Reshaping an antibody around a lysine on a DUF4296 protein

A lysine stood out from the helical surface of the target, a DUF4296 domain-containing protein from Daejeonella sp., and both chains of the starting antibody Fv reached toward it. All structures and effects here were computed, and none was confirmed by experiment.

Target: MKGFYLFILCLLFLASCKDDNLPKDLIEEQKMIQIMSELHIIDGYMSSLSYTDSIRINGKNFYNTVYKNNGITKTQYEKSLKHYSMDPVKLDSMYSVVIKLISYKEEMFKKNPSKNIELEE

Starting binder: VH: EVKLEESGGGLVQPGGSMKLSCATSGFKYSSPIMDWVRQSPEKGLEWVAEILSIGNDGATYYAESVKGRFTISRDDSKRRVYLQMNTLRAEDTGIYYCTGQEGFDTILEYWGQGTLVTVSA VL: DVVMTQTPLSLPVSLGNQASISCRSSQSLRFSKYITYLHWYLQKPGQSPKLLIYKVSNRASGVPDRFSGSGSGTDFTLKISRVEAEDLGVYFCSQTLEIPYTFGSGTKLEIK

That lysine was Lys100. Target residues carry no prefix, while H: and L: mark the binder's heavy and light chains, each numbered sequentially.

The first step paired H:p.Ile33Val, at a residue grazing Val97, with L:p.Phe31Met, at a ring lying against Asp92, Tyr95, Ser96 and Ile99. The pair seemed to diminish predicted affinity sharply. No credible complex emerged, perhaps because flexible methionine substituted poorly for the ring.

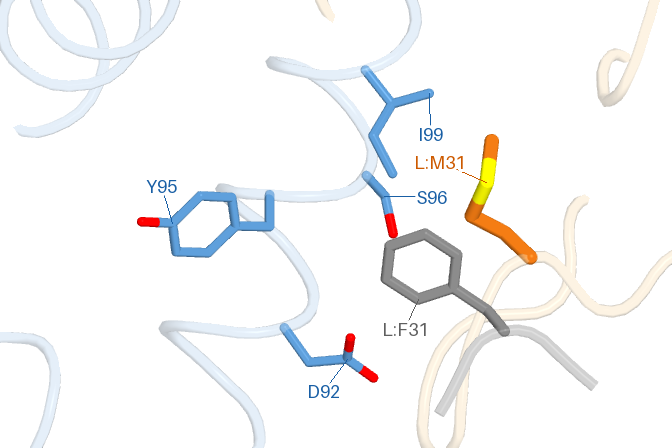
L:p.Phe31Met beside Asp92, Tyr95, Ser96 and Ile99, with old side chains gray, new ones orange and target residues blue. The close-ups each come from a single predicted structure, whose polar contacts are dashed; the text counts only contacts that most of the models share.

Next came H:p.Tyr29Gln and L:p.Tyr101His, replacing tyrosines that respectively brushed Glu29 and hydrogen-bonded to Lys100. Predicted affinity, with the running best as reference, decreased greatly. The binder could not be placed reliably, leaving the cause open.

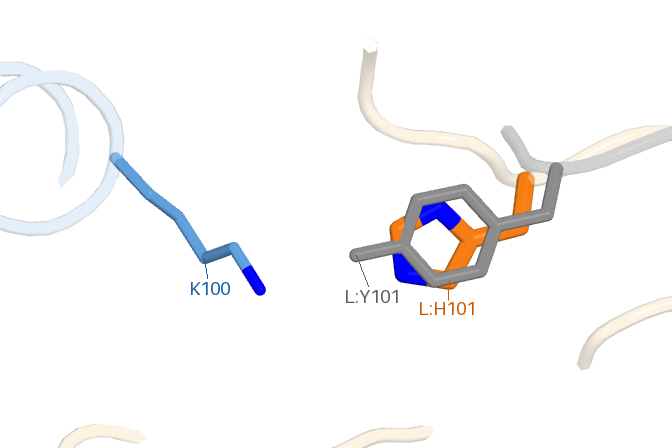
L:p.Tyr101His beside Lys100.

H:p.Glu50Gln and L:p.Tyr101Phe altered the salt-bridge and hydrogen-bond partners of Lys100, while L:p.Tyr34Gly removed a ring resting on Pro88 and Val89. With these swaps, modelled affinity fell steeply. No dependable arrangement remained; losing both a charge and a hydroxyl beside the lysine may have contributed.

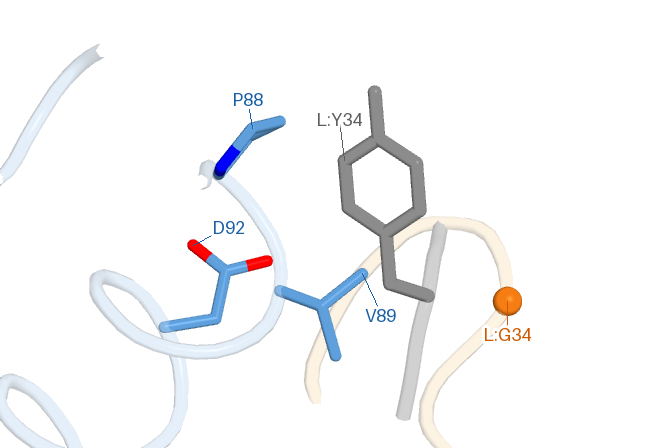
L:p.Tyr34Gly, overlaid on the earlier pose, near Pro88, Val89 and Asp92.

The fourth step combined H:p.Ser31Leu, H:p.Leu52Asp and L:p.Tyr37Arg. The old residues respectively grazed Gln30, leaned on Leu101 and hydrogen-bonded to Ser96. Of the two designs, the better predicted binder was the running best, by far. The variant's placement was uncertain, though a carboxylate would plausibly suit greasy Leu101 badly.

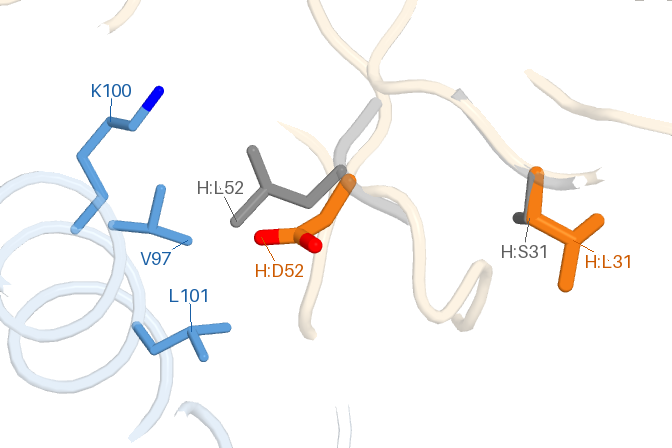
H:p.Leu52Asp and H:p.Ser31Leu, overlaid on the earlier pose, with Val97, Lys100 and Leu101.

H:p.Ser31Asp changed the serine near Gln30, while H:p.Glu50Asp and H:p.Thr106Asp replaced polar partners of Lys100. Together they seemed to diminish computed affinity severely, and no convincing complex formed. Aspartate complements lysine in charge, but may have lacked glutamate's reach or crowded the other acids.

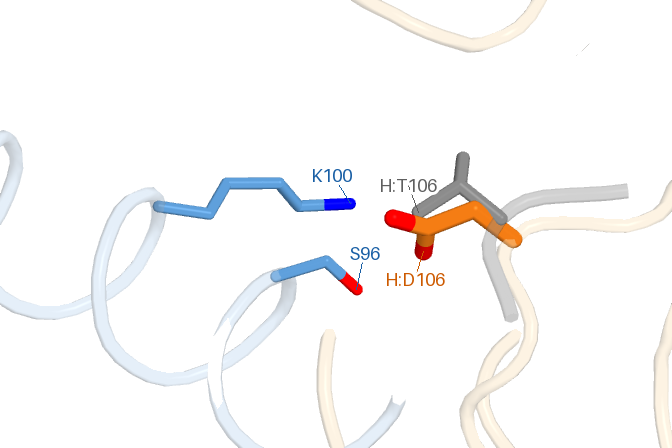
H:p.Thr106Asp beside Ser96 and Lys100.

H:p.Ile33Gly, L:p.Phe31Tyr and L:p.Tyr101Arg then changed the residues facing Val97, the Tyr95 patch and Lys100, respectively. Predicted affinity decreased greatly relative to the running best, still the starting design. Docking was again unresolved; arginine may have repelled the lysine.

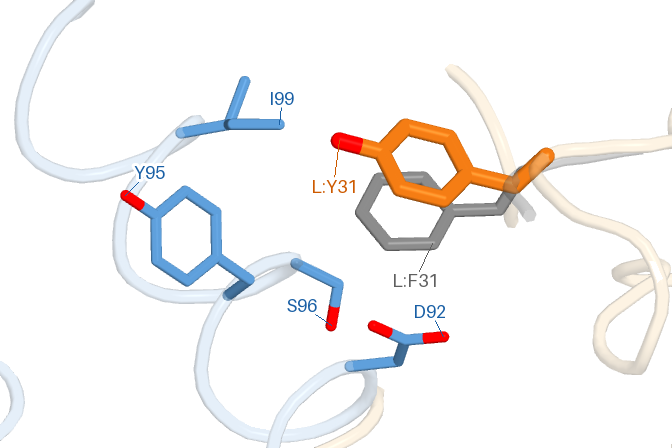
L:p.Phe31Tyr, overlaid on the earlier pose, beside Asp92, Tyr95, Ser96 and Ile99.

The seventh step brought H:p.Ser53Asn, barely reaching Gln30, H:p.Ala59Phe, against Tyr104, and L:p.Tyr37Val, at the partner of Ser96. With these, expected affinity stayed about where it was, and the starting design was kept. H:Asn53 still only grazed Gln30, and L:Val37 lost touch, but H:Phe59 covered Leu101 as well as Tyr104, and H:Leu52 met Lys100. Added packing possibly offset the lost hydrogen bond.

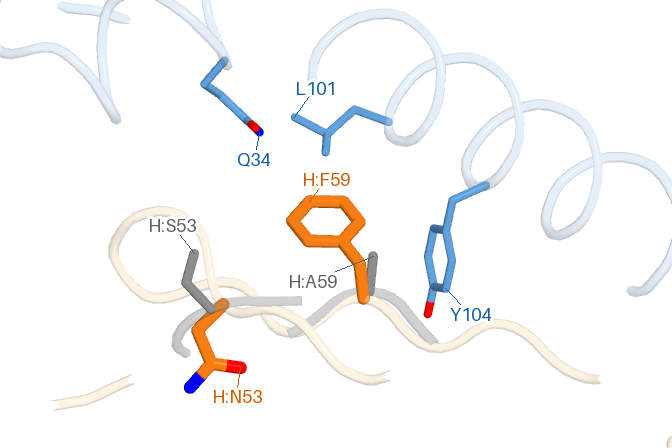
H:p.Ala59Phe and H:p.Ser53Asn with Gln34, Leu101 and Tyr104, the old binder overlaid on the new pose.

H:p.Ser53Ala, near Gln30, came with L:p.Phe31Ala and L:p.Tyr34Phe, at the rings over Tyr95 and Pro88. The running best was predicted to be the better binder of the two. H:Ala53 settled against Gln30 and L:Phe34 kept Pro88 and Val89, but L:Ala31 made no lasting contact, so the missing ring was the likeliest cost.

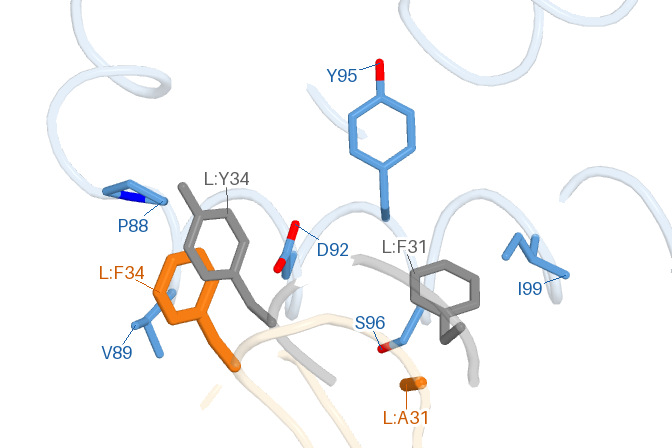
L:p.Tyr34Phe and L:p.Phe31Ala with Pro88, Val89, Asp92, Tyr95, Ser96 and Ile99.

The ninth step joined H:p.Leu52Ile, against Leu101, with L:p.Tyr101Gly, at the tyrosine bonded to Lys100. The pair seemed to enhance predicted affinity and became the running best. H:Ile52 spanned Val97, Lys100 and Leu101, and H:Ile54 now met Gln30, Ile33 and Gln34. Earlier branching of the side chain may have seated this loop better, outweighing the hydrogen bonds to Lys100 lost from L:Tyr101 and H:Thr106.

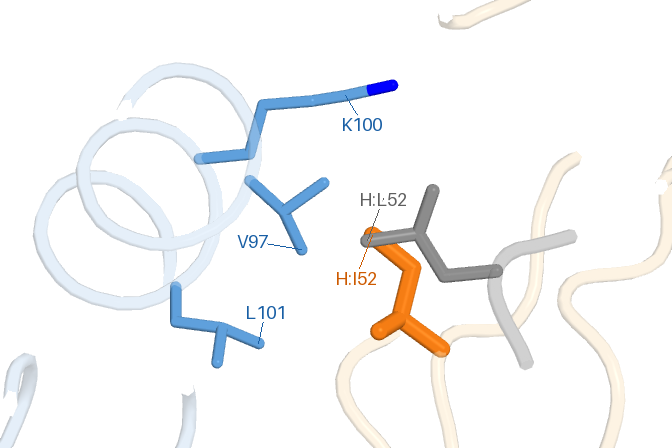
H:p.Leu52Ile beside Val97, Lys100 and Leu101.

H:p.Ile52Leu and H:p.Ile54Val altered those same isoleucines, while L:p.Phe31Tyr added a hydroxyl to the ring over Tyr95. Modelled affinity decreased against the running best. H:Leu52 only skimmed Val97 and Lys100, and H:Val54 disengaged. L:Tyr31 gave up Tyr95 but bonded to the Ser96 backbone, H:Ser53 bonded to Gln30, and H:Asn56 to Gln30 and Gln34. These hydrogen bonds apparently could not replace the nonpolar packing.

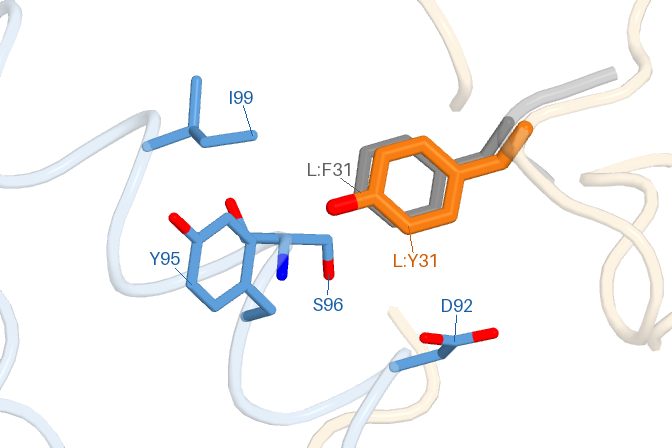
L:p.Phe31Tyr beside Asp92, Tyr95, Ser96 and Ile99.

H:p.Tyr29Ser removed a tyrosine that by now bonded to Glu29 and lay against Gln30, while H:p.Gln101Leu and L:p.Gly101Tyr changed residues without stable target contacts. With these, predicted affinity rose, and all three were carried forward. H:Ser29 and H:Leu101 stayed clear of the target, but L:Tyr101 regained Lys100. Backbone hydrogen bonds appeared from H:Ser53 to Gln30 and H:Phe104 to Ser93, although H:Ser31 lost its own to Gln30. H:Ile54 traded Ile33 for Leu101, and H:Phe104 left Val97. The restored tyrosine plausibly helped, but no swap was tested alone.

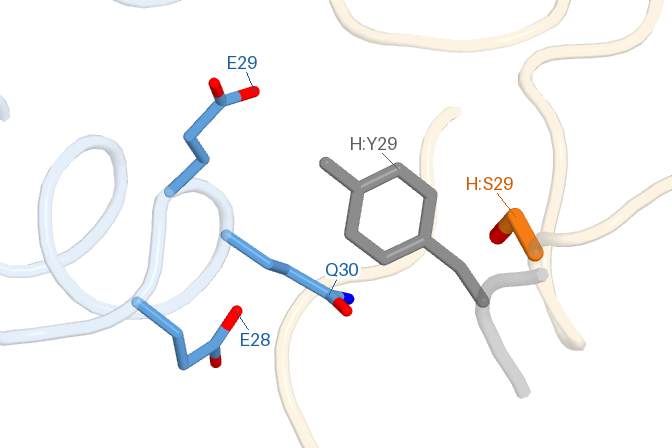
H:p.Tyr29Ser near Glu28, Glu29 and Gln30.

The twelfth step combined H:p.Ile54Leu, against Gln34 and Leu101, H:p.Ala59Asp, against Tyr104, and L:p.Ile35Leu, against Asp92 and Ser93. The stronger predicted binder was the running best, by a wide margin. L:Leu35 kept its partners, but H:Leu54 exchanged Leu101 for Gln30, H:Asp59 left Tyr104 for Leu101, and H:Phe104 and H:Asp105 released Ser93. A charge on that hydrophobic patch was a likely liability.

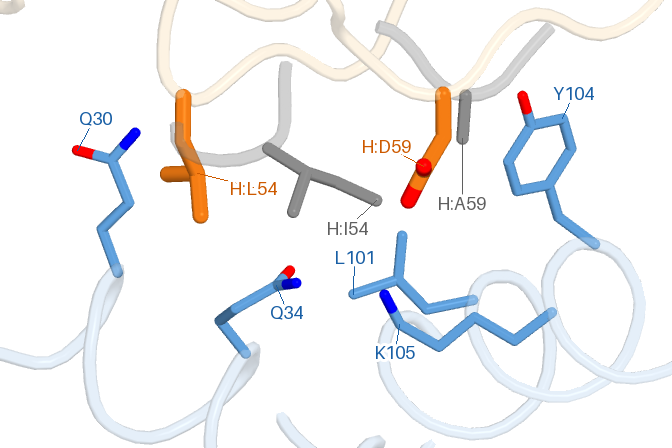
H:p.Ile54Leu and H:p.Ala59Asp with Gln30, Gln34, Leu101, Tyr104 and Lys105.

H:p.Phe104Tyr changed the ring lodged against Glu29, Gln30 and Ile33, alongside L:p.Tyr34His, over Pro88 and Val89, and L:p.Tyr101Lys, at Lys100. The set seemed to diminish computed affinity drastically. The binder shifted, with H:Tyr104 landing on Asn58 and Gly59, L:Lys101 bonding to Tyr51 and L:His34 touching nothing consistently. Repulsion between lysines, or an ill-fitting hydroxyl, could have displaced it.

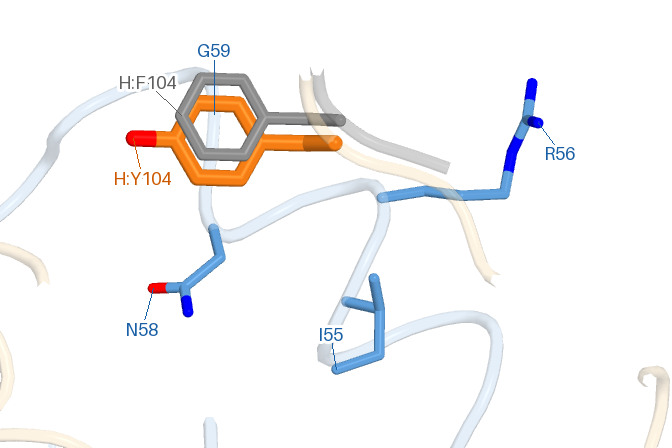
H:p.Phe104Tyr with Ile55, Arg56, Asn58 and Gly59, the old binder overlaid on the new pose.

H:p.Ile52Ala trimmed the contact with Val97 and Lys100, H:p.Ser53Arg enlarged the residue whose backbone held Gln30, and L:p.Tyr34Gly removed the ring over Pro88 and Val89. Predicted affinity decreased heavily from the running best. No trustworthy complex remained, perhaps because both chains had surrendered packing.

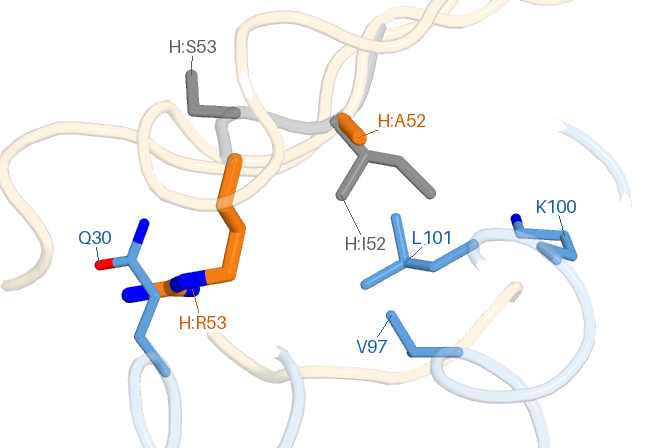
H:p.Ile52Ala and H:p.Ser53Arg, overlaid on the earlier pose, with Gln30, Val97, Lys100 and Leu101.

The best design overall came from the eleventh step, differing from the start by H:p.Tyr29Ser, H:p.Leu52Ile and H:p.Gln101Leu. It was predicted to bind far better, though its interface was modelled with only moderate confidence.

Final binder: VH: EVKLEESGGGLVQPGGSMKLSCATSGFKSSSPIMDWVRQSPEKGLEWVAEIISIGNDGATYYAESVKGRFTISRDDSKRRVYLQMNTLRAEDTGIYYCTGLEGFDTILEYWGQGTLVTVSA VL: DVVMTQTPLSLPVSLGNQASISCRSSQSLRFSKYITYLHWYLQKPGQSPKLLIYKVSNRASGVPDRFSGSGSGTDFTLKISRVEAEDLGVYFCSQTLEIPYTFGSGTKLEIK

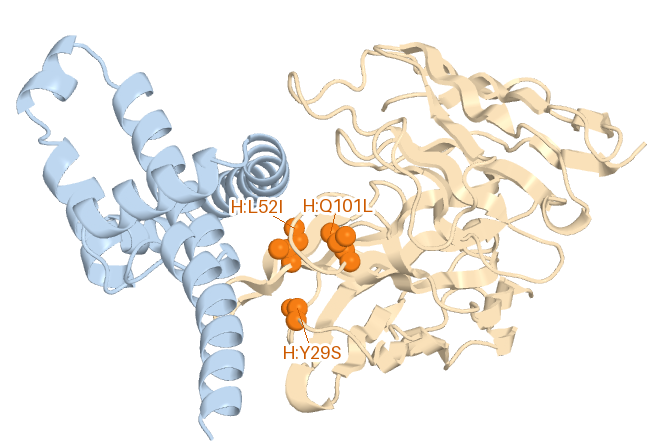
The final complex, target pale blue and binder pale orange, with side chains differing from the start as orange spheres.

The predictions favored surrounding Lys100 with the carboxylate of H:Glu50, the hydroxyl of L:Tyr101 and the ring of H:Tyr61, although the L:Tyr101 bond could be spared. They favored isoleucine at H:52 and H:54 over Val97, Leu101 and Gln34, phenylalanine at H:104 against Ile33 and at L:31 against Tyr95 and Ile99, and an aromatic ring at L:34 over Pro88 and Val89. Alanine or phenylalanine suited H:59 beside Tyr104. With the caveat that swaps always came in groups, the predictions argued against positive charge facing Lys100, acids against Leu101 and Tyr104, and trading close nonpolar packing for extra hydrogen bonds.